# Redesigning a minibinder against CcmA

A glutamate sits between an isoleucine and a leucine on one strand of CcmA, offering a charge amid greasy side chains. This cell shape protein from an unclassified Nitrosomonadales bacterium is the target of a 75-residue minibinder. All structures and binding outcomes here are computer predictions, not measurements.

Target sequence: MAFKRRKKFQLDTLIDEDMIIRGNTTLSGGIRVDGKIYGNLTVLGGEDGTLVMGENGIIKGNVIVHTAIIGGKITGNIKCLDYLEVHPNAVIKGDIVYNLIELHAGAKIDSKIRVFTKAEINKEIKISKIK

Starting binder: SDEELNALLSPEIQEMVDDISKIRFIGMDEAELRKMIENLVKKSAKGRGIKLTPEDFDIAVEVIMIRVLKKAAAQ

Predicted complex (target, then binder):
């Protein structure tokens, strides 16, 4: 299924290349990461919490989002509730749980992968709404 | 056929094969695709605690390859 509305998601937060965040980050809406995050990242809010990660971005920690476009390096587990797109220069180490996934040639995946169960997706949606 | 090959696998291996078969692989020729699928099978089996015999590994990879290539051809 093609994701035709990618240009319409809002990126409310930018972590620039020189920025380093230590600690857990929680937000709604969208985040672009070109810098470094050492901690867990949760981007849930409504149905469109979105992570866009540039080629120089680094995340060391667990990631929970609805939609992710990954161009950089993640070390940690990823839960992506709706759509995960992994670009050619991306490096992912850790478990990936997904609904829909596109893997592009060149991506380096050192991961156990699996699809969400319906029960798991419903539980994660419930938790995100409580916030 | 992919169904006949898949039937030779245990239910836990079949579940892993089903998950990997659902991935959309973009911009890979057949050799690149096979390499990626082999890596995914190795990592996913290890992470699930599944010890694959060489025979089960070959069958799993082949089933996934057939399914992925069929999907690409139907486009």
């Amino acid at each position: 299924m093609a994701f035709k509305r990618r240009k319409k998601f809002q990126l409310d937060t930018l972590i620039d290349e020189d920025m380093i965040i230590r600690g857990n980050t929680t937000l709604s809406g969208g985040i672009r990461v070109d810098g470094k995050i050492y901690g867990n990242l949760t981007v849930l809010g409504g149905e469109d919490g979105t992570l866009v990660m540039g080629e120089n971005g680094i995340i060391k920690g667990n990631v929970i989002v609805h939609t992710a476009i990954i161009g950089g390096k993640i070390t940690g587990n990823i839960k992506c509730l709706d759509y995960l797109e992994v670009h050619p220069n991306a490096v992912i180490k850790g478990d990936i749980v997904y609904n829909l996934i596109e893997l592009h040639a060149g991506a380096k995946i050192d991961s156990k992968i699996r699809v969400f169960t319906k029960a798991e997706i419903n539980k994660e949606i419930k938790i995100s709404k409580i916030k | 056929s992919d169904e006949e090959l898949n039937a030779l696998l245990s239910p836990e291996i079949q579940e892993m094969v089903d998950d990997i078969s659902k991935i959309r692989f973009i911009g890979m020729d057949e050799a690149e695709l096979r390499k990626m699928i082999e890596n995914l099978v190795k990592k996913s089996a290890k992470g699930r605690g599944i010890k694959l015999t060489p025979e089960d590994f070959d069958i799993a990879v082949e089933v996934i390859m057939i399914r992925v290539l069929k999907k690409a051809a139907a486009q």

The binder's short strand, Arg24 to Ile26, forms backbone hydrogen bonds with the target's Ile101, Leu103 and Ala105, and Arg24 makes a salt bridge to that glutamate, Glu102. Binder helices 2 and 3 cover the neighbouring surface around the target's Ile113.

Each mutant is built on and compared with the best design so far, the template. Replacements are always in the binder, and the residues they touch belong to the target.

## I20V and L40I

Ile20 in helix 2 rests on Ile113, while Leu40 in helix 3 covers Ile109 and Ile113. Predicted affinity is lower. Val20 merely grazes Tyr98 and Ile40 loses Ile109, so thinner hydrophobic cover is a plausible cause.

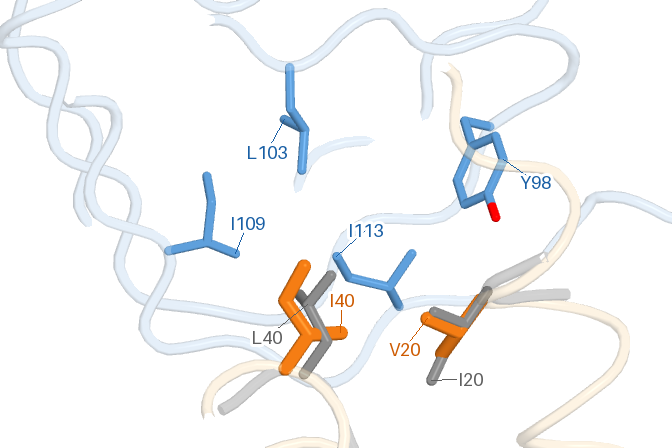
I20V and L40I near Tyr98, Ile109 and Ile113, with old side chains gray, new ones orange and target residues blue. Throughout, dashed lines are the polar contacts of just the one model drawn; the text follows the consensus of the predictions, so the two can differ.

## K43Q, R48Y and K71R

In helix 3, Lys43 forms a salt bridge with Asp110, and Arg48 touches Lys112 and hydrogen-bonds to the Ile113 backbone. Lys71 in helix 4 has no lasting contact. The predicted effect is positive, and this mutant becomes the template.

Gln43 lies against Asp110 and Ser111, Tyr48 against Lys112, and Arg71 stays free. The salt bridge and hydrogen bond disappear, as does Ile20's contact with Ile113. Less positive charge near the target's Lys112 and Arg114 may compensate.

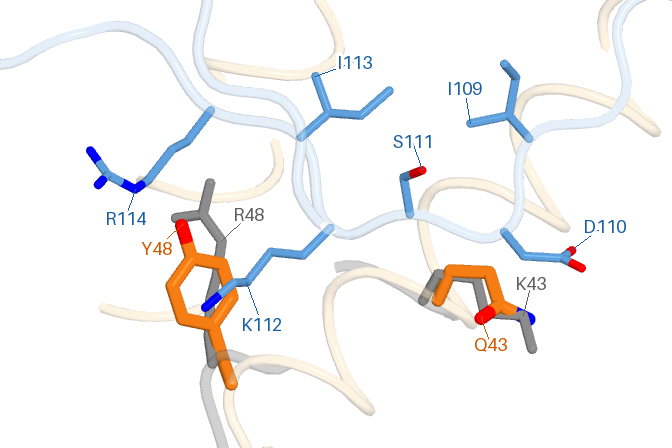
K43Q and R48Y beside Asp110, Ser111 and Lys112.

## N39R, L40H and Y48L

Asn39 in helix 3 hydrogen-bonds to the Ile109 backbone, Leu40 covers Ile109 and Ile113, and Tyr48 touches Lys112. Predicted binding is greatly reduced. No reliable pose emerges, so contacts offer no explanation, although polar histidine may suit the two isoleucines poorly.

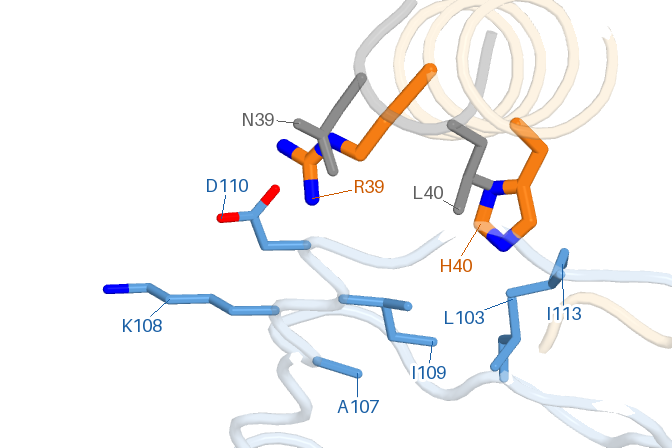
N39R and L40H near Ile109, Asp110 and Ile113.

## I23M and L40F

Ile23, in the loop before the binder's strand, nestles among Ile101, Leu103 and Ile113, the last shared with Leu40. The predicted effect is strongly negative. Met23 trades Leu103 for Tyr98, Phe40 adds Leu103, and the binder's Gln43 leaves Asp110. The longer and bulkier side chains may crowd this patch.

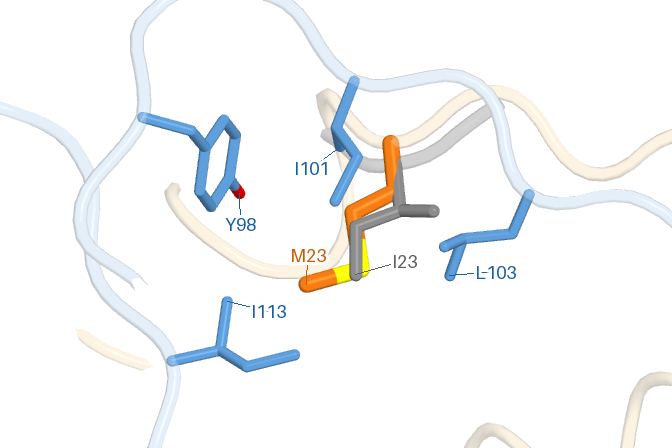
I23M among Tyr98, Ile101, Leu103 and Ile113.

## N39K, L40M and S44E

Asn39 and Ser44, both in helix 3, hydrogen-bond to the backbone at Ile109 and Ile113 respectively, and Leu40 touches both isoleucines. Predicted affinity is much lower. Lys39 keeps its bond, but Met40 loses Ile109 and Glu44 meets Arg114 instead of bonding to Ile113. The binder's Asp19 and Gln43 also lose contacts, suggesting that the helices sit less snugly.

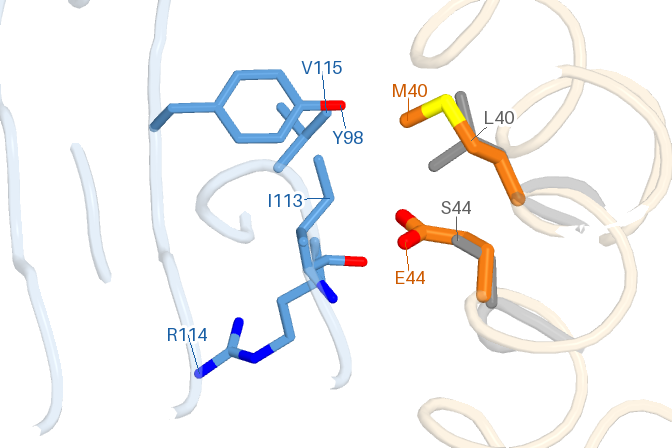
L40M and S44E near Ile113 and Arg114, with the old binder laid onto the new pose.

## D19L and S44K

Asp19 in helix 2 makes a backbone hydrogen bond with Tyr98 and touches Arg114 and Val115, while Ser44 bonds to the Ile113 backbone. Predicted binding is sharply reduced. Leu19 gains Ile113 but loses the Tyr98 bond, and the binder's Ile23, Leu40 and Gln43 all shed contacts. Lys44 keeps its bond, though its charge may be unwelcome near Lys112.

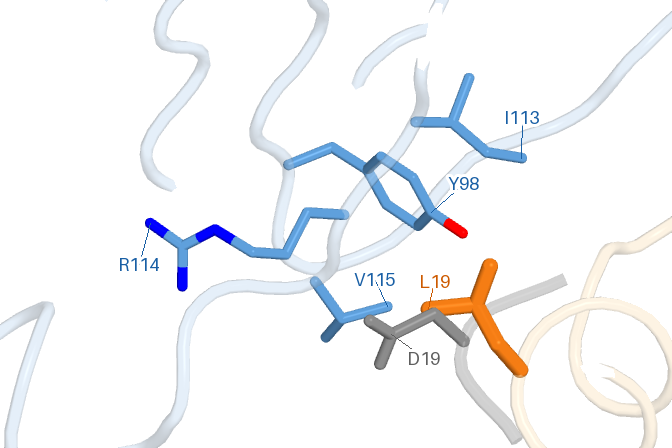
D19L beside Tyr98, Ile113, Arg114 and Val115.

## D19N and Y48R

Asp19 touches Tyr98, Arg114 and Val115, and Tyr48 leans on Lys112. This mutant has far lower predicted affinity. Asn19 loses Arg114, and Arg48 only brushes Lys112, Ile113 and Arg114. Both replacements make the binder more positive, which probably suits this basic stretch badly.

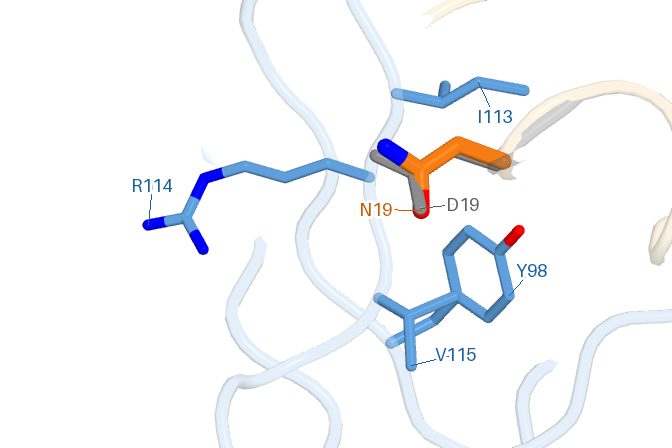
D19N near Tyr98, Arg114 and Val115.

## K22F and I23F

Lys22 in helix 2 skims Tyr98 and Val115, while Ile23 meets Ile101, Leu103 and Ile113. The predicted effect is large and negative. Phe22 finds no steady partner. Phe23 keeps the old contacts and adds Tyr98, but the binder's Asp19 loses Tyr98 and Arg114, perhaps displaced by the ring.

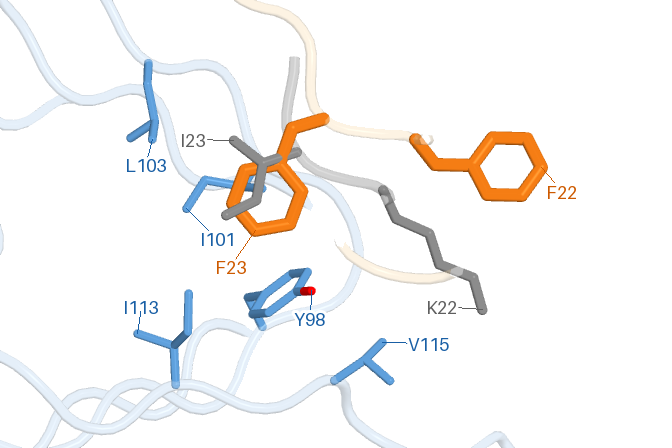
K22F and I23F near Tyr98, Ile101, Leu103 and Val115.

## M28F and Y48S

Met28, in the loop after the binder's strand, lies on Leu103 and Ala105, and Tyr48 on Lys112. Predicted binding is improved, making this the new template.

Phe28 adds His104, Ser48 scarcely reaches Lys112, and the binder's Asp19 gains a hydrogen bond to the Val115 backbone. A flat ring may cover the target's strand better than flexible methionine, although neither replacement is tested alone.

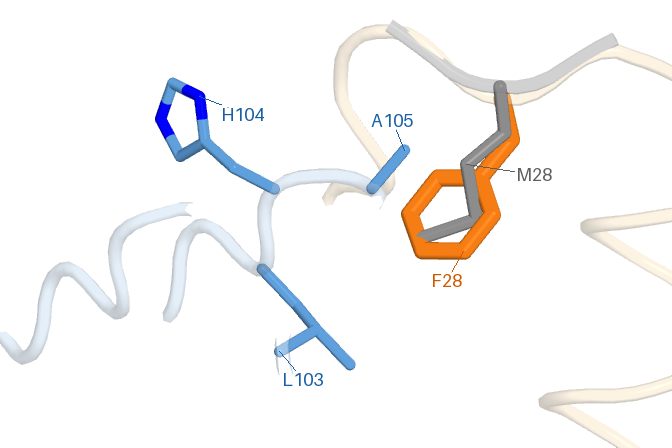
M28F against Leu103, His104 and Ala105.

## D19W and I23G

Asp19 now hydrogen-bonds with Tyr98 and Val115 and touches Arg114, while Ile23 retains its hydrophobic partners. Predicted affinity is far lower. The binder shifts, leaving Trp19 on Asn99 and Val115 and Gly23 just grazing Ile101. Helix 3 loses contacts with Ile109, Asp110 and Lys112, and the new position apparently offers too little in return.

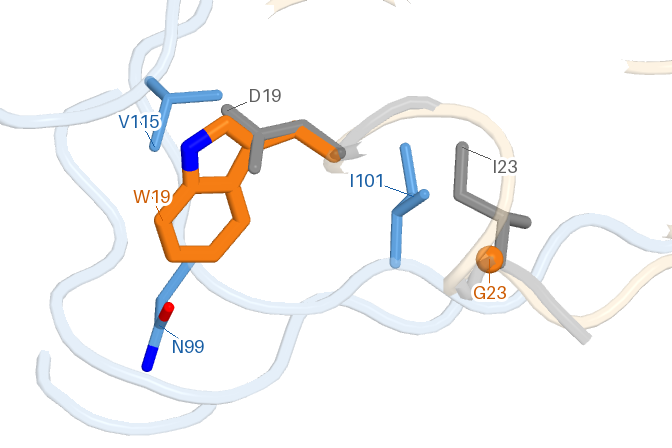
D19W and I23G near Asn99, Ile101 and Val115, with the old binder laid onto the new pose.

## K22A and I23L

Lys22 lightly touches Tyr98 and Val115, and Ile23 sits against Ile101, Leu103 and Ile113. The predicted effect is severely negative. The mutant finds no dependable pose, leaving the cause unclear.

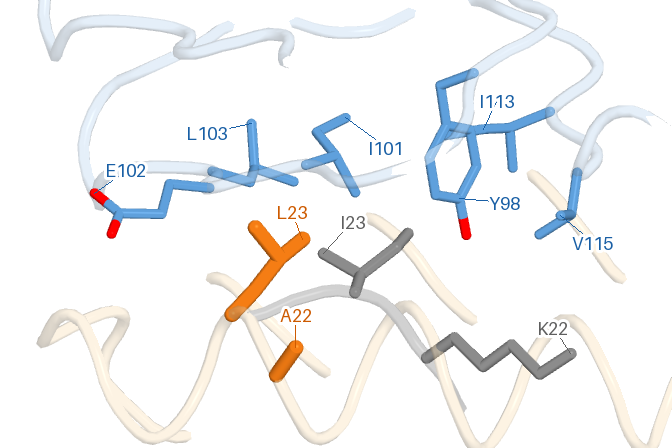
K22A and I23L near Tyr98, Ile101 and Leu103, overlaid on the template's pose.

## K22I, G27S and L40S

Lys22 skims Tyr98 and Val115, the loop residue Gly27 brushes Ala105, and Leu40 rests on Ile109. Predicted binding is greatly reduced. Again the pose is too uncertain to interpret, though serine at 40 removes a hydrophobic side chain from the interface.

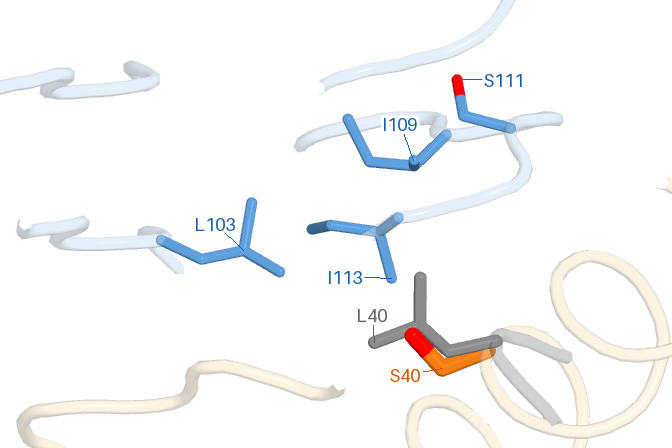
L40S near Ile109, Ser111 and Ile113, overlaid on the template's pose.

## L40S and Q43H

Leu40 contacts Ile109, and Gln43 contacts Asp110 and Ser111. Predicted affinity is much lower. His43 keeps both partners, whereas Ser40 hardly reaches Ser111 and Ile113. Elsewhere in the binder, Asn39 gains a hydrogen bond to Asp110 and Asp19 loses its bond to Val115. Lost hydrophobic packing is a likely contributor.

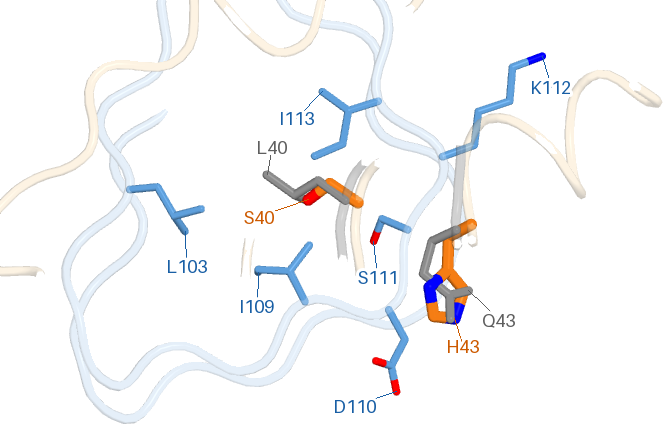
L40S and Q43H near Ile109, Asp110, Ser111 and Ile113.

## I23L and S44D

Ile23 meets Ile101, Leu103 and Ile113, while Ser44 touches Lys112 and bonds to the Ile113 backbone. The predicted effect is strongly negative. Leu23 adds Tyr98, but Asp44 loses the hydrogen bond, probably because a carboxylate cannot donate one as a hydroxyl can. The binder's Asp19 and Met36 lose contacts too.

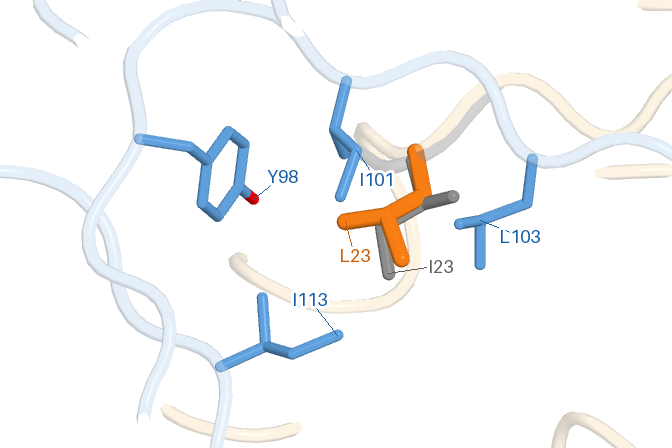
I23L among Tyr98, Ile101, Leu103 and Ile113.

## D19S, F28Y and S44T

Asp19 engages Tyr98, Arg114 and Val115, Phe28 spans Leu103 to Ala105, and Ser44 meets Lys112 and Ile113. Predicted binding is essentially unchanged, and the template stays. Ser19 loses Val115, Tyr28 exchanges Leu103 packing for a hydrogen bond to the His104 backbone, and Thr44 preserves serine's contacts. Gains and losses may cancel.

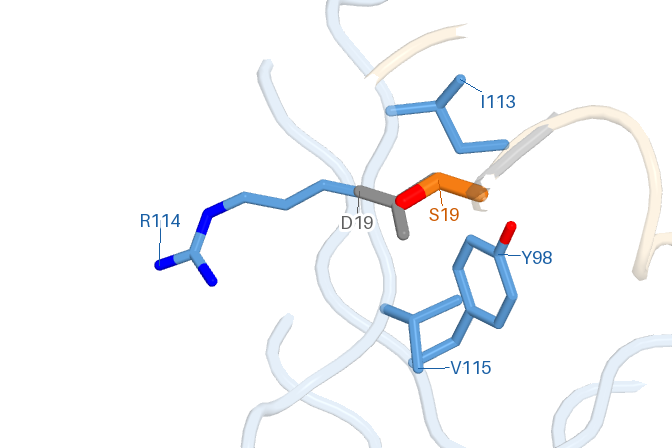
D19S beside Tyr98, Arg114 and Val115.

## I23G and S48Y

Ile23 lies against Ile101, Leu103 and Ile113, and Ser48 barely reaches Lys112. Predicted affinity is higher, and this mutant becomes the template.

The binder shifts, with Gly23 grazing Leu100 and Ile101 and Tyr48 landing on Thr117. Its Asp19 loses both hydrogen bonds, but Ile20 gains Val115, Arg24 gains the target's Phe3, and Phe25 gains Ile101. Glycine may leave room for a repositioning that tyrosine then supports. Since I23G fares badly with D19W, its value seems to depend on context.

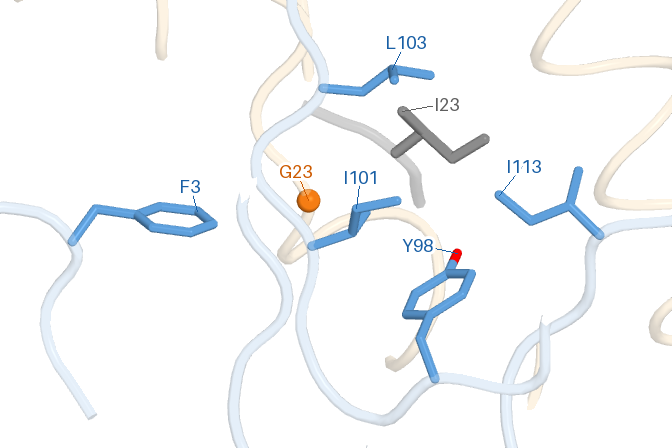
I23G near Phe3, Tyr98, Ile101, Leu103 and Ile113.

## The resulting design

The best design carries I23G, M28F, K43Q, R48Y and K71R. Its predicted binding is greatly improved over the start, and its interface is modelled with confidence.

Final binder: SDEELNALLSPEIQEMVDDISKGRFIGFDEAELRKMIENLVKQSAKGYGIKLTPEDFDIAVEVIMIRVLKRAAAQ

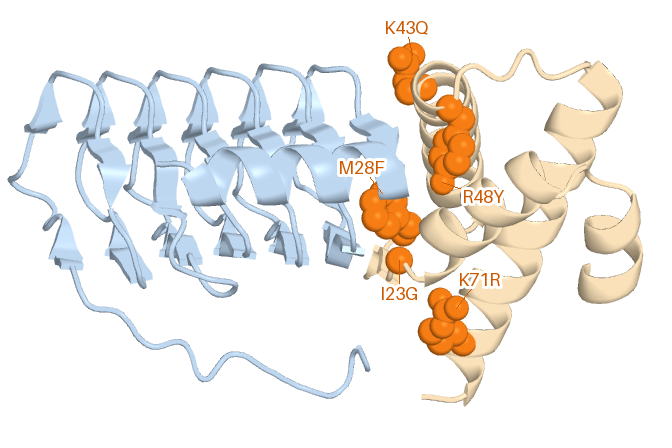
The final complex, with the target pale blue, the binder pale orange and side chains that differ from the start as orange spheres.

## What CcmA asks of a binder

The predictions favor a binder strand, Arg24 to Ile26, paired with the target from Ile101 to Ala105, with arginine facing Glu102 and hydrophobic side chains beside it. These residues are never replaced, but their pairing persists in the final design. An aromatic ring at binder position 28 extends the cover over His104 and Ala105.

In helix 3, the favored residues are leucine at 40, finally against the target's Tyr98 and Ile113, a small hydroxyl side chain at 44 to bond with the target backbone, and neutral residues at 43 and 48. Glycine at 23 is favored together with Tyr48, which reaches the target's Thr117.

The predictions discourage bulk at binder positions 19 and 23, charge at 44, replacing Lys22 or Leu40, and added positive charge near the target's Lys112 and Arg114. Every mutant combines several replacements, so these preferences remain inferences.